# An antibody against a helical face of a DUF1871 protein

A tyrosine, flanked by phenylalanines and ringed by lysines and glutamates, marked the site on the target, a DUF1871 domain-containing protein from Paenibacillus. The binder was an antibody Fv. All structures and binding effects described here were calculated, not measured.

Target: MDKNLNEIKEIINEWNPIKIEPLLDDEYTVEVQLINDYLQKHEDITFSDLGEKINDIFDNKFKGYFIKTEESFYIAKKILKTK

Starting antibody: VH: QVQLQESGPGLVKPSETLSLTCTVSGGSDVNGNYIWGWIRQPPGKGLEWIGSIYNIGRTLYNPSLKSRVTISVDTSKNQFSLKMNSMTAADTAVYYCARLGALPGSSSDSDSDGDDDYWGQGTLVTVSS VL: QSALTQPPSVSGAPGQRVAISCTGSSAFTDDDLVVHWYQQLPRTAPKLLIYGDDTRPSGVPDRFSGSQSGTSASLVITGLQPEDEADYFCQSLILSLTAKVFGTGTKVTVL

In silico complex, binder last:
């Protein structure tokens, strides 16, 4: 579990969708945990479904600063490849 | 149902600036959490994304066009617009405006099908002397 | 853009199967290729047909299907019908540039 959580964190931090500068290593901890929790509950998730969930997580947290885009689908595909 | 309509000149002289406006109607707010885009298609050729503007005024442009393109929003008229400088014959195309919220989760649950695009019918712009 | 390459044309008789390829340039990697497909009927605006490689929006018949592997994607039309005669475009994002790219386009002809 900790290996997967760290890999998700690295992908999300590299993406930095809010464009925070400087980005603290723990800035997206809540979002990373929510993504990991969702993956644990849905073993056969598609990257499209995960991408939608990622968009929802960030939109709920960062309303007014986050824009739902197709970028999340690319991020989801990267995350699923680490499993 | 959301409707988009392009308006602007059909003929532009070389070196001049194209100005097009997209009017959004049917209950969608241009200031909503959507992606508003401009796409063009030269006659008999493929589609080219020009750029997009987002609900917070963030713009993204095709890198090959970025130096001469500006996209803006007029919330009072529920419109977004395209300006393209230094037009040449190579810029002759059908110009489309669109709401590009085609991916699930790109709009609010109460507003629409998240898996549909909405496109205008397109307007031909010819660049000729 | 030329970053996504498609065959210029494919054809089939009614009822047959056709496939359209979409191949990403070096601007894409296996991890980055996410492909959407658009249908453009004559004299109309494009319509989203497949998103996220293989998902059909509501109202799109199940004879249209998509897949993605490696640096390529494919749109398959089974049970080809006369109304399927159109131009088909793949579309993806070059993530490092945040740039939408359409494929070169494929004309489907129904014989």
């Amino acid at each position: 579990m900790d290996k997967n959580l760290n890999e998700i964190k690295e992908i999300i931090n590299e993406w930095n969708p809010i464009k925070i500068e400087p980005l603290l290593d723990d800035e997206y901890t809540v979002e990373v945990q929510l993504i990991n929790d969702y993956l644990q509950k849905h073993e056969d998730i598609t990257f499209s479904d995960l991408g939608e969930k990622i968009n929802d997580i960030f939109d709920n947290k960062f309303k007014g600063y986050f824009i739902k885009t197709e970028e999340s689908f690319y991020i989801a595909k990267k995350i699923l490849k680490t499993k | 149902q959301v409707q988009l309509q392009e308006s602007g000149p059909g003929l532009v002289k070389p070196s001049e600036t194209l100005s097009l406006t997209c009017t959004v109607s049917g209950g969608s707010d241009v200031n909503g959490n959507y992606i508003w885009g401009w796409i063009r298609q030269p006659p008999g050729k493929g589609l080219e994304w020009i750029g997009s503007i987002y609900n917070i005024g963030r713009t993204l442009y095709n890198p090959s066009l970025k130096s001469r393109v500006t996209i803006s929003v007029d919330t009072s008229k529920n419109q977004f617009s395209l300006k393209m400088n230094s037009m040449t014959a190579a810029d002759t195309a059908v110009y489309y405006c669109a709401r590009l919220g085609a991916l699930p989760g790109s709009s609010s649950d109460s507003d629409s099908d998240g898996d549909d695009d909405y496109w205008g019918q397109g307007t031909l712009v010819t660049v000729s002397s | 853009q030329s970053a996504l390459t498609q065959p210029p044309s494919v054809s089939g008789a009614p009822g047959q199967r056709v496939a359209i390829s979409c191949t990403g340039s070096s601007a894409f990697t296996d991890d980055d290729l996410v492909v959407h497909w658009y249908q453009q009927l004559p004299r109309t605006a494009p319509k989203l047909l497949i998103y996220g490689d293989d998902t059909r929006p509501s109202g799109v018949p199940d004879r249209f299907s998509g897949s993605q592997s490696g640096t390529s994607a494919s749109l398959v039309i089974t049970g080809l019908q006369p109304e399927d005669e159109a131009d088909y475009f793949c579309q993806s994002l070059i993530l490092s540039l945040t740039a939408k790219v359409f494929g070169t386009g494929t004309k489907v002809t129904v014989l």

That tyrosine was Tyr74. Target residues carry no prefix, while H: and L: mark the antibody's heavy and light chains, each numbered sequentially. Every variant was compared with its parent, the best design up to that point.

## 1. L:Tyr51

Framework residue L:Tyr51 rested against Phe73. Mutating L: tyrosine 51 to leucine was predicted to weaken binding. No reliable pose emerged, but leucine probably made a poorer partner for Phe73 than an aromatic ring.

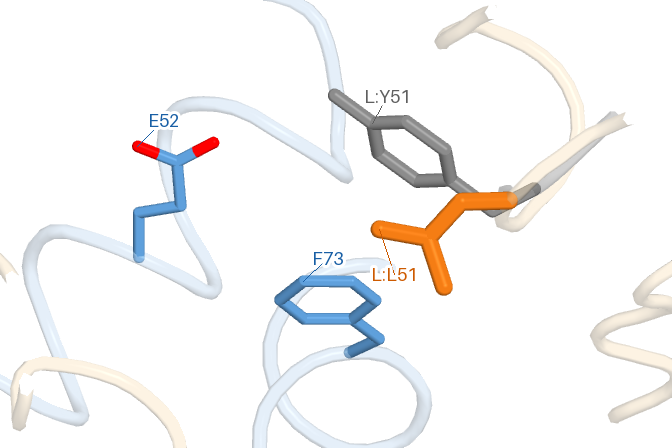
L: tyrosine 51 to leucine, overlaid on the parent's pose near Glu52 and Phe73, with the old side chain gray, the new one orange and target residues blue. Each close-up shows one of several predicted models, with close polar atoms joined by dashes; the text goes by what most predictions agree on, which may be fewer bonds.

## 2. L:Leu93

In CDR-L3, L:Leu93 lay against Glu70, Glu71 and Tyr74, hydrogen-bonding to the last through its backbone. Changing L: leucine 93 to arginine was strongly disfavored by the calculation, and the pose became uncertain. Despite the nearby glutamates, the space may have suited a compact, nonpolar side chain.

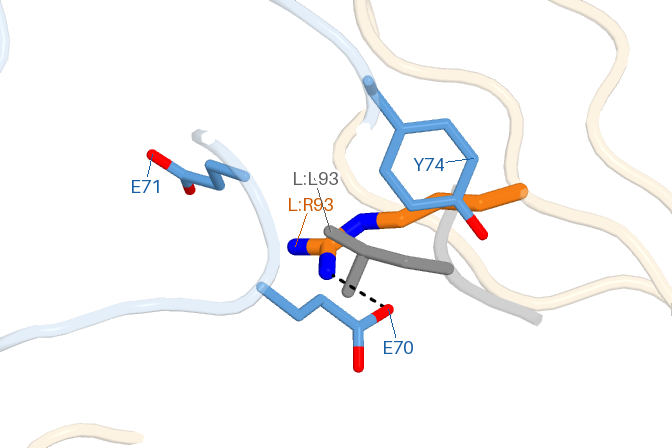
L: leucine 93 to arginine, with Glu70, Glu71 and Tyr74.

## 3. H:Tyr54 and L:Tyr51

This variant combined H: tyrosine 54 to methionine, at a CDR-H2 contact with Ile67, and L: tyrosine 51 to arginine, beside Phe73. Predicted affinity was much lower, with no dependable pose. Losing either aromatic ring could have been responsible.

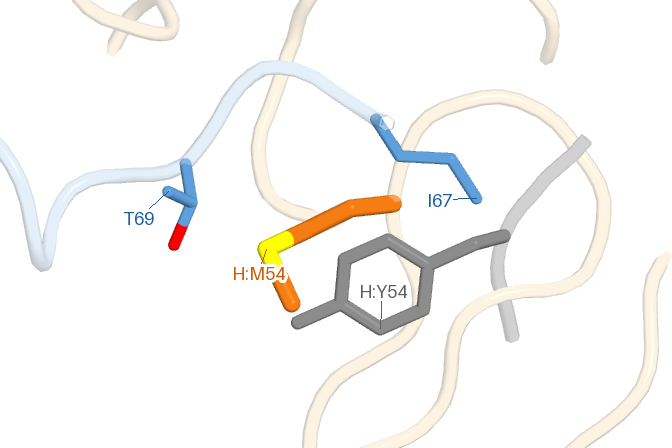
H: tyrosine 54 to methionine, with Ile67 and Thr69.

## 4. L:Asp32

L:Asp32 in CDR-L1 formed a salt bridge with Lys78. Mutating L: aspartate 32 to glutamate was predicted to strengthen binding. The longer side chain lay along Tyr74, Lys77, Lys78 and Lys81 and paired with Lys81, suggesting that extra reach suited this lysine cluster. The variant became the parent.

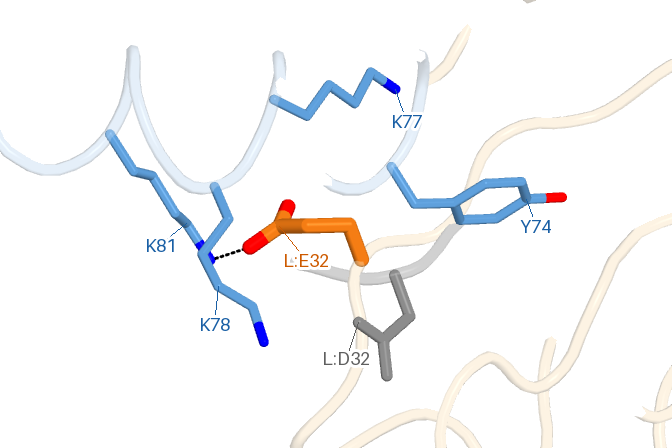
L: aspartate 32 to glutamate, with Tyr74, Lys77, Lys78 and Lys81.

## 5. L:Val34

L:Val34 in CDR-L1 nestled among Phe47, Phe73, Tyr74 and Lys77, with a backbone hydrogen bond to Tyr74. The mutation of L: valine 34 to aspartate was predicted to be very harmful. No trustworthy pose was found; burying a carboxylate among aromatic rings was probably costly.

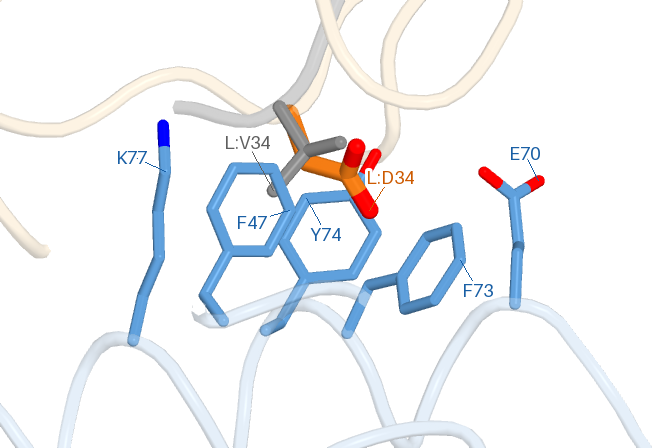
L: valine 34 to aspartate, overlaid on the parent's pose near Phe47, Phe73 and Tyr74.

## 6. H:Tyr54 and L:Ser92

Here H: tyrosine 54 to aspartate, beside Ile67, accompanied L: serine 92 to proline, at a CDR-L3 hydrogen bond to Tyr74. The variant was expected to be a far weaker binder and could not be placed reliably. Charge beside isoleucine or the missing serine hydroxyl might explain this.

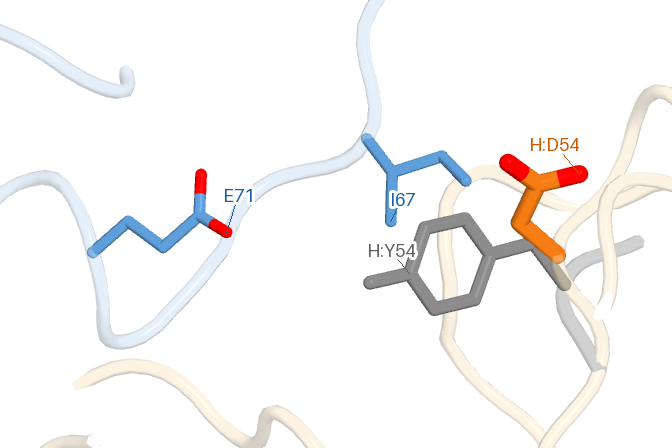
H: tyrosine 54 to aspartate, with Ile67 and Glu71.

## 7. L:Lys100

L:Lys100 in CDR-L3 paired with Glu70. Changing L: lysine 100 to proline lowered predicted affinity. Proline made no lasting contact, and L:Leu93 also lost touch with Glu70. The salt bridge apparently mattered, although proline may also have distorted the loop.

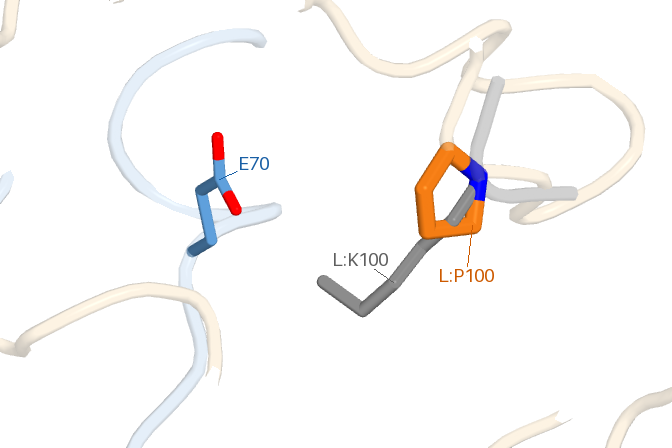
L: lysine 100 to proline, with Glu70.

## 8. H:Ala102 and H:Gly105

The CDR-H3 mutations H: alanine 102 to arginine and H: glycine 105 to histidine replaced residues that only grazed Glu70 and Glu52, respectively. Together they were predicted to be harmless but no improvement, so the parent stayed. The arginine and H:Asp109 both reached Lys68, the latter by a salt bridge, without evident benefit.

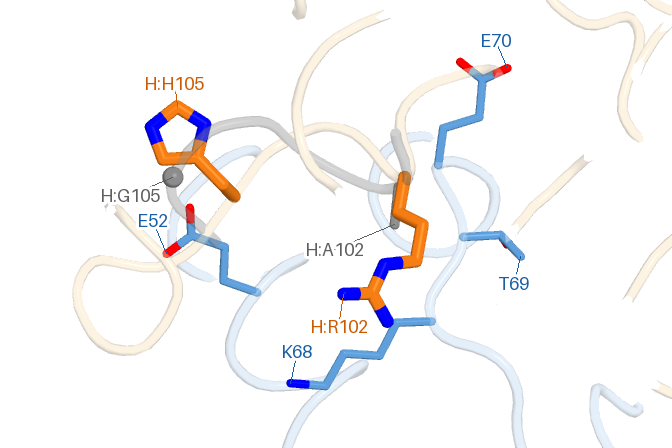
H: alanine 102 to arginine and H: glycine 105 to histidine, with Glu52, Lys68 and Glu70.

## 9. H:Leu103 and L:Gly52

H:Leu103 in CDR-H3 touched Glu70 and Phe73, while L:Gly52 in CDR-L2 skimmed Phe47 and Ser48. Combining H: leucine 103 to arginine with L: glycine 52 to asparagine was favored by the calculation, and both were kept. The arginine had no settled contact, whereas the asparagine met Phe47 and Phe73 and hydrogen-bonded to Ser48. Filling that gap plausibly helped, though neither mutation was tested alone.

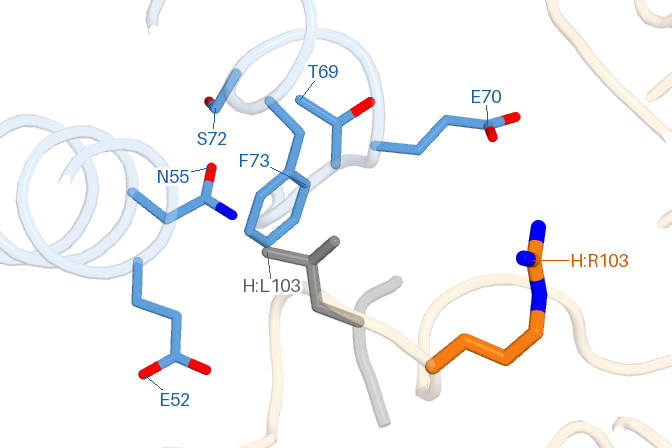
H: leucine 103 to arginine, with Glu52, Glu70 and Phe73.

## 10. L:Asp53

L:Asp53 in CDR-L2 leaned on Phe47 and paired with Lys77. Mutating L: aspartate 53 to glycine was predicted to weaken binding. Both contacts vanished, as did the bonds from L:Gln68 to Lys77 and L:Glu32 to Lys81. The aspartate seemed to support a wider polar network.

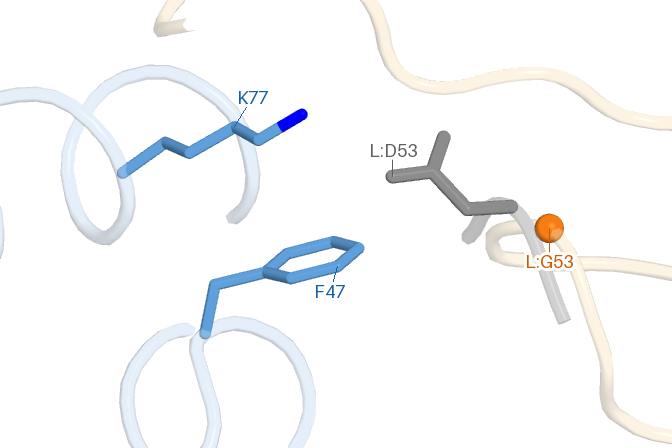
L: aspartate 53 to glycine, with Phe47 and Lys77.

## 11. L:Leu33 and L:Leu95

The backbone of L:Leu33 in CDR-L1 bonded to Lys77, and L:Leu95 in CDR-L3 touched Glu71. With L: leucine 33 to aspartate and L: leucine 95 to isoleucine, a weaker binder was expected. Both contacts survived and both new residues reached Tyr74, leaving the decline unexplained.

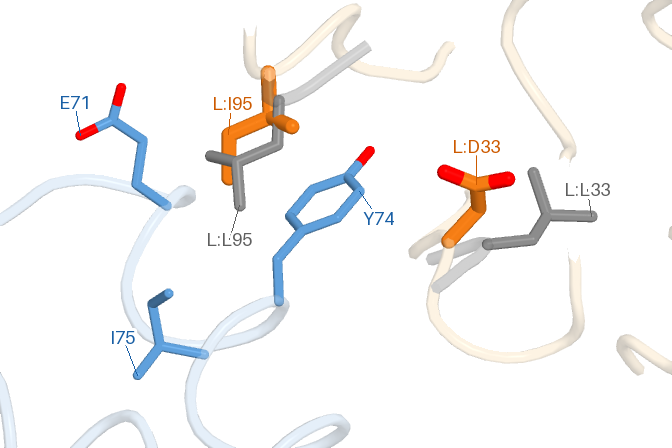
L: leucine 95 to isoleucine and L: leucine 33 to aspartate, with Glu71, Tyr74 and Ile75.

## 12. H:Gly101 and L:Asp53

This variant joined H: glycine 101 to glutamine, at a CDR-H3 position without steady target contact, to L: aspartate 53 to valine, beside Phe47 and Lys77. The calculation disfavored it. Glutamine found no partner and valine only brushed Phe47, making the lost Lys77 salt bridge a likely contributor.

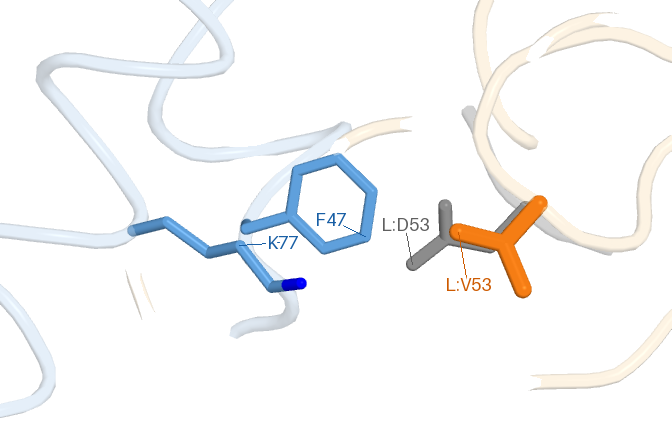
L: aspartate 53 to valine, with Phe47 and Lys77.

## 13. L:Asn52 and L:Leu95

L:Asn52 contacted Phe47, Ser48 and Phe73, and L:Leu95 contacted Glu71. Changing L: asparagine 52 to aspartate and L: leucine 95 to arginine sharply lowered predicted affinity. The pose shifted: aspartate kept the Ser48 hydrogen bond but left Phe73, and arginine lay on Tyr74 instead of Glu71. Either charge may have been unwelcome beside aromatic rings.

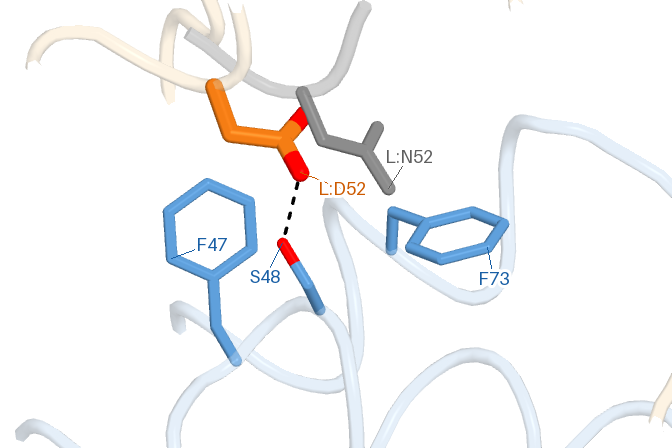
L: asparagine 52 to aspartate, with Phe47, Ser48 and Phe73.

## 14. L:Leu33 and L:Val34

Next came L: leucine 33 to tyrosine and L: valine 34 to methionine, where the old residues bonded through their backbones to Lys77 and Tyr74, and valine also touched Phe47. Predicted affinity was essentially unchanged, and neither was kept. Both bonds persisted and methionine reached Phe73, a gain perhaps offset by L:Glu32 losing its salt bridge to Lys81.

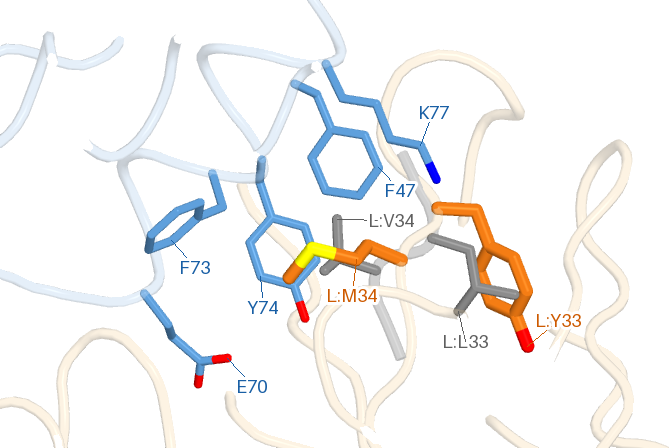
L: valine 34 to methionine and L: leucine 33 to tyrosine, with Phe47, Phe73, Tyr74 and Lys77.

## 15. L:Asp53 and L:Leu93

L: aspartate 53 to alanine, beside Phe47 and Lys77, was paired with L: leucine 93 to methionine, against Glu70, Glu71 and Tyr74. The combination was predicted to be harmful. Methionine preserved leucine's contacts, but alanine lost the aspartate's, and the L:Gln68 and L:Glu32 bonds broke as they had with glycine. This pointed toward the missing carboxylate.

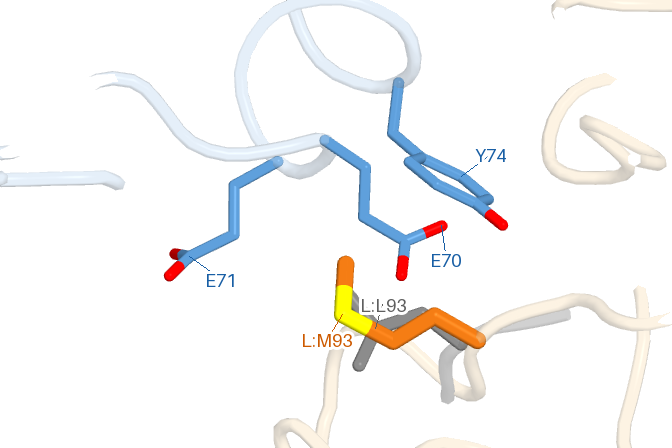
L: leucine 93 to methionine, with Glu70, Glu71 and Tyr74.

## 16. L:Val34 and L:Thr55

L:Val34 touched Phe47 and Tyr74, while L:Thr55 in CDR-L2 had no regular partner. Mutating L: valine 34 to isoleucine and L: threonine 55 to glutamate was predicted to strengthen binding, and both were carried forward. Isoleucine additionally reached Phe73 and Lys77, and glutamate hydrogen-bonded to Ser48, although L:Asn52 lost some packing. Either the fuller pocket or the new bond could have helped.

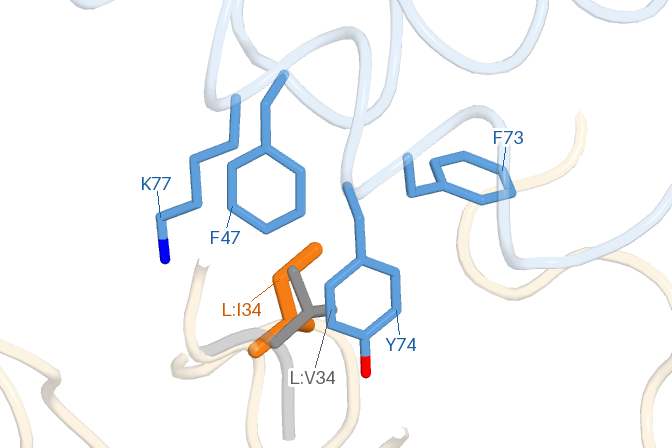
L: valine 34 to isoleucine, with Phe47, Phe73, Tyr74 and Lys77.

## 17. L:Glu32 and L:Asn52

L:Glu32 lay along Lys77, Lys78 and Lys81, while L:Asn52 engaged Phe47 and Ser48. Reverting L: glutamate 32 to aspartate and L: asparagine 52 to glycine was disfavored by the calculation. Both smaller residues made only glancing contact, losing the Lys81 salt bridge and Ser48 hydrogen bond, consistent with a need for reach.

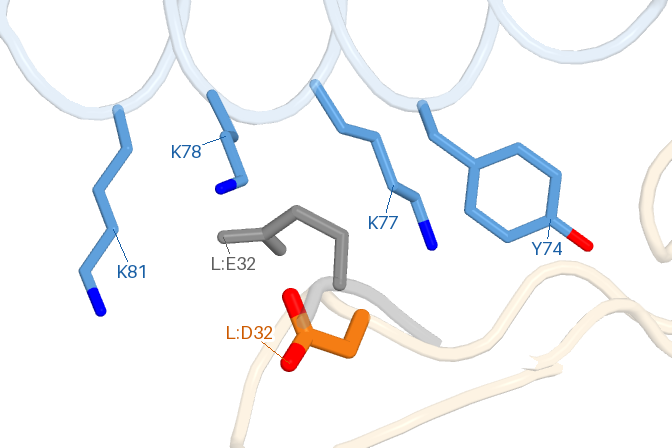
L: glutamate 32 to aspartate, with Tyr74, Lys77, Lys78 and Lys81.

## 18. H:Gly101

H:Gly101 had no stable contact with the target. Changing H: glycine 101 to proline raised predicted affinity, and the mutation was kept. Proline made no contact either, but H:Arg103 reached Thr69, L:Leu95 reached Ile75 and the L:Asp30 backbone bonded to Lys78. The hydrogen bonds to Ser48 and the H:Tyr54 contact with Ile67 disappeared. Proline may have acted indirectly by stiffening CDR-H3.

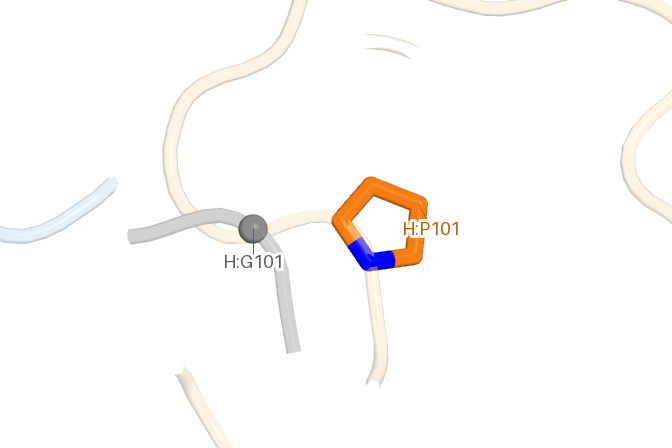
H: glycine 101 to proline, with no target residue near enough to draw.

## What the target favored

Variant 18 was the best overall, with a confidently modelled interface and much higher predicted affinity than the start. It carried H:Pro101, H:Arg103, L:Glu32, L:Ile34, L:Asn52 and L:Glu55.

Final antibody: VH: QVQLQESGPGLVKPSETLSLTCTVSGGSDVNGNYIWGWIRQPPGKGLEWIGSIYNIGRTLYNPSLKSRVTISVDTSKNQFSLKMNSMTAADTAVYYCARLPARPGSSSDSDSDGDDDYWGQGTLVTVSS VL: QSALTQPPSVSGAPGQRVAISCTGSSAFTDDELIVHWYQQLPRTAPKLLIYNDDERPSGVPDRFSGSQSGTSASLVITGLQPEDEADYFCQSLILSLTAKVFGTGTKVTVL

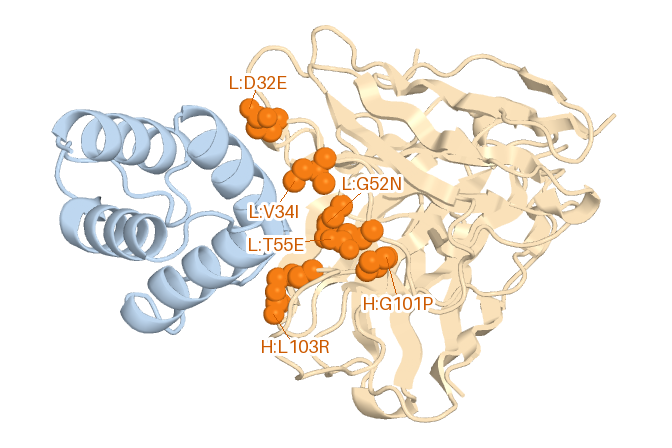
The final complex, with the target pale blue, the antibody pale orange and the mutated side chains as orange spheres.

The predictions favored a nonpolar center supplied by the light chain: L:Ile34 among Phe47, Phe73 and Tyr74, and L:Leu93 against Tyr74, whose hydrogen-bond partners included L:Ser92 and the backbones of both residues. Around it they favored complementary charges, with L:Glu32 reaching Lys81, L:Asp53 holding Lys77 and L:Lys100 meeting Glu70. In the final model, H:Arg103 also paired with Glu52, and H:Arg58 with Glu71. Tyrosine at L:51, a neutral amide at L:52 and a rigid proline at H:101 completed the preferred set.

The calculations argued against aspartate at L:34, arginine at L:93, and removing the charge at L:53 or L:100. They also disfavored variants that replaced H:Tyr54 or L:Leu95, though those mutations never came alone.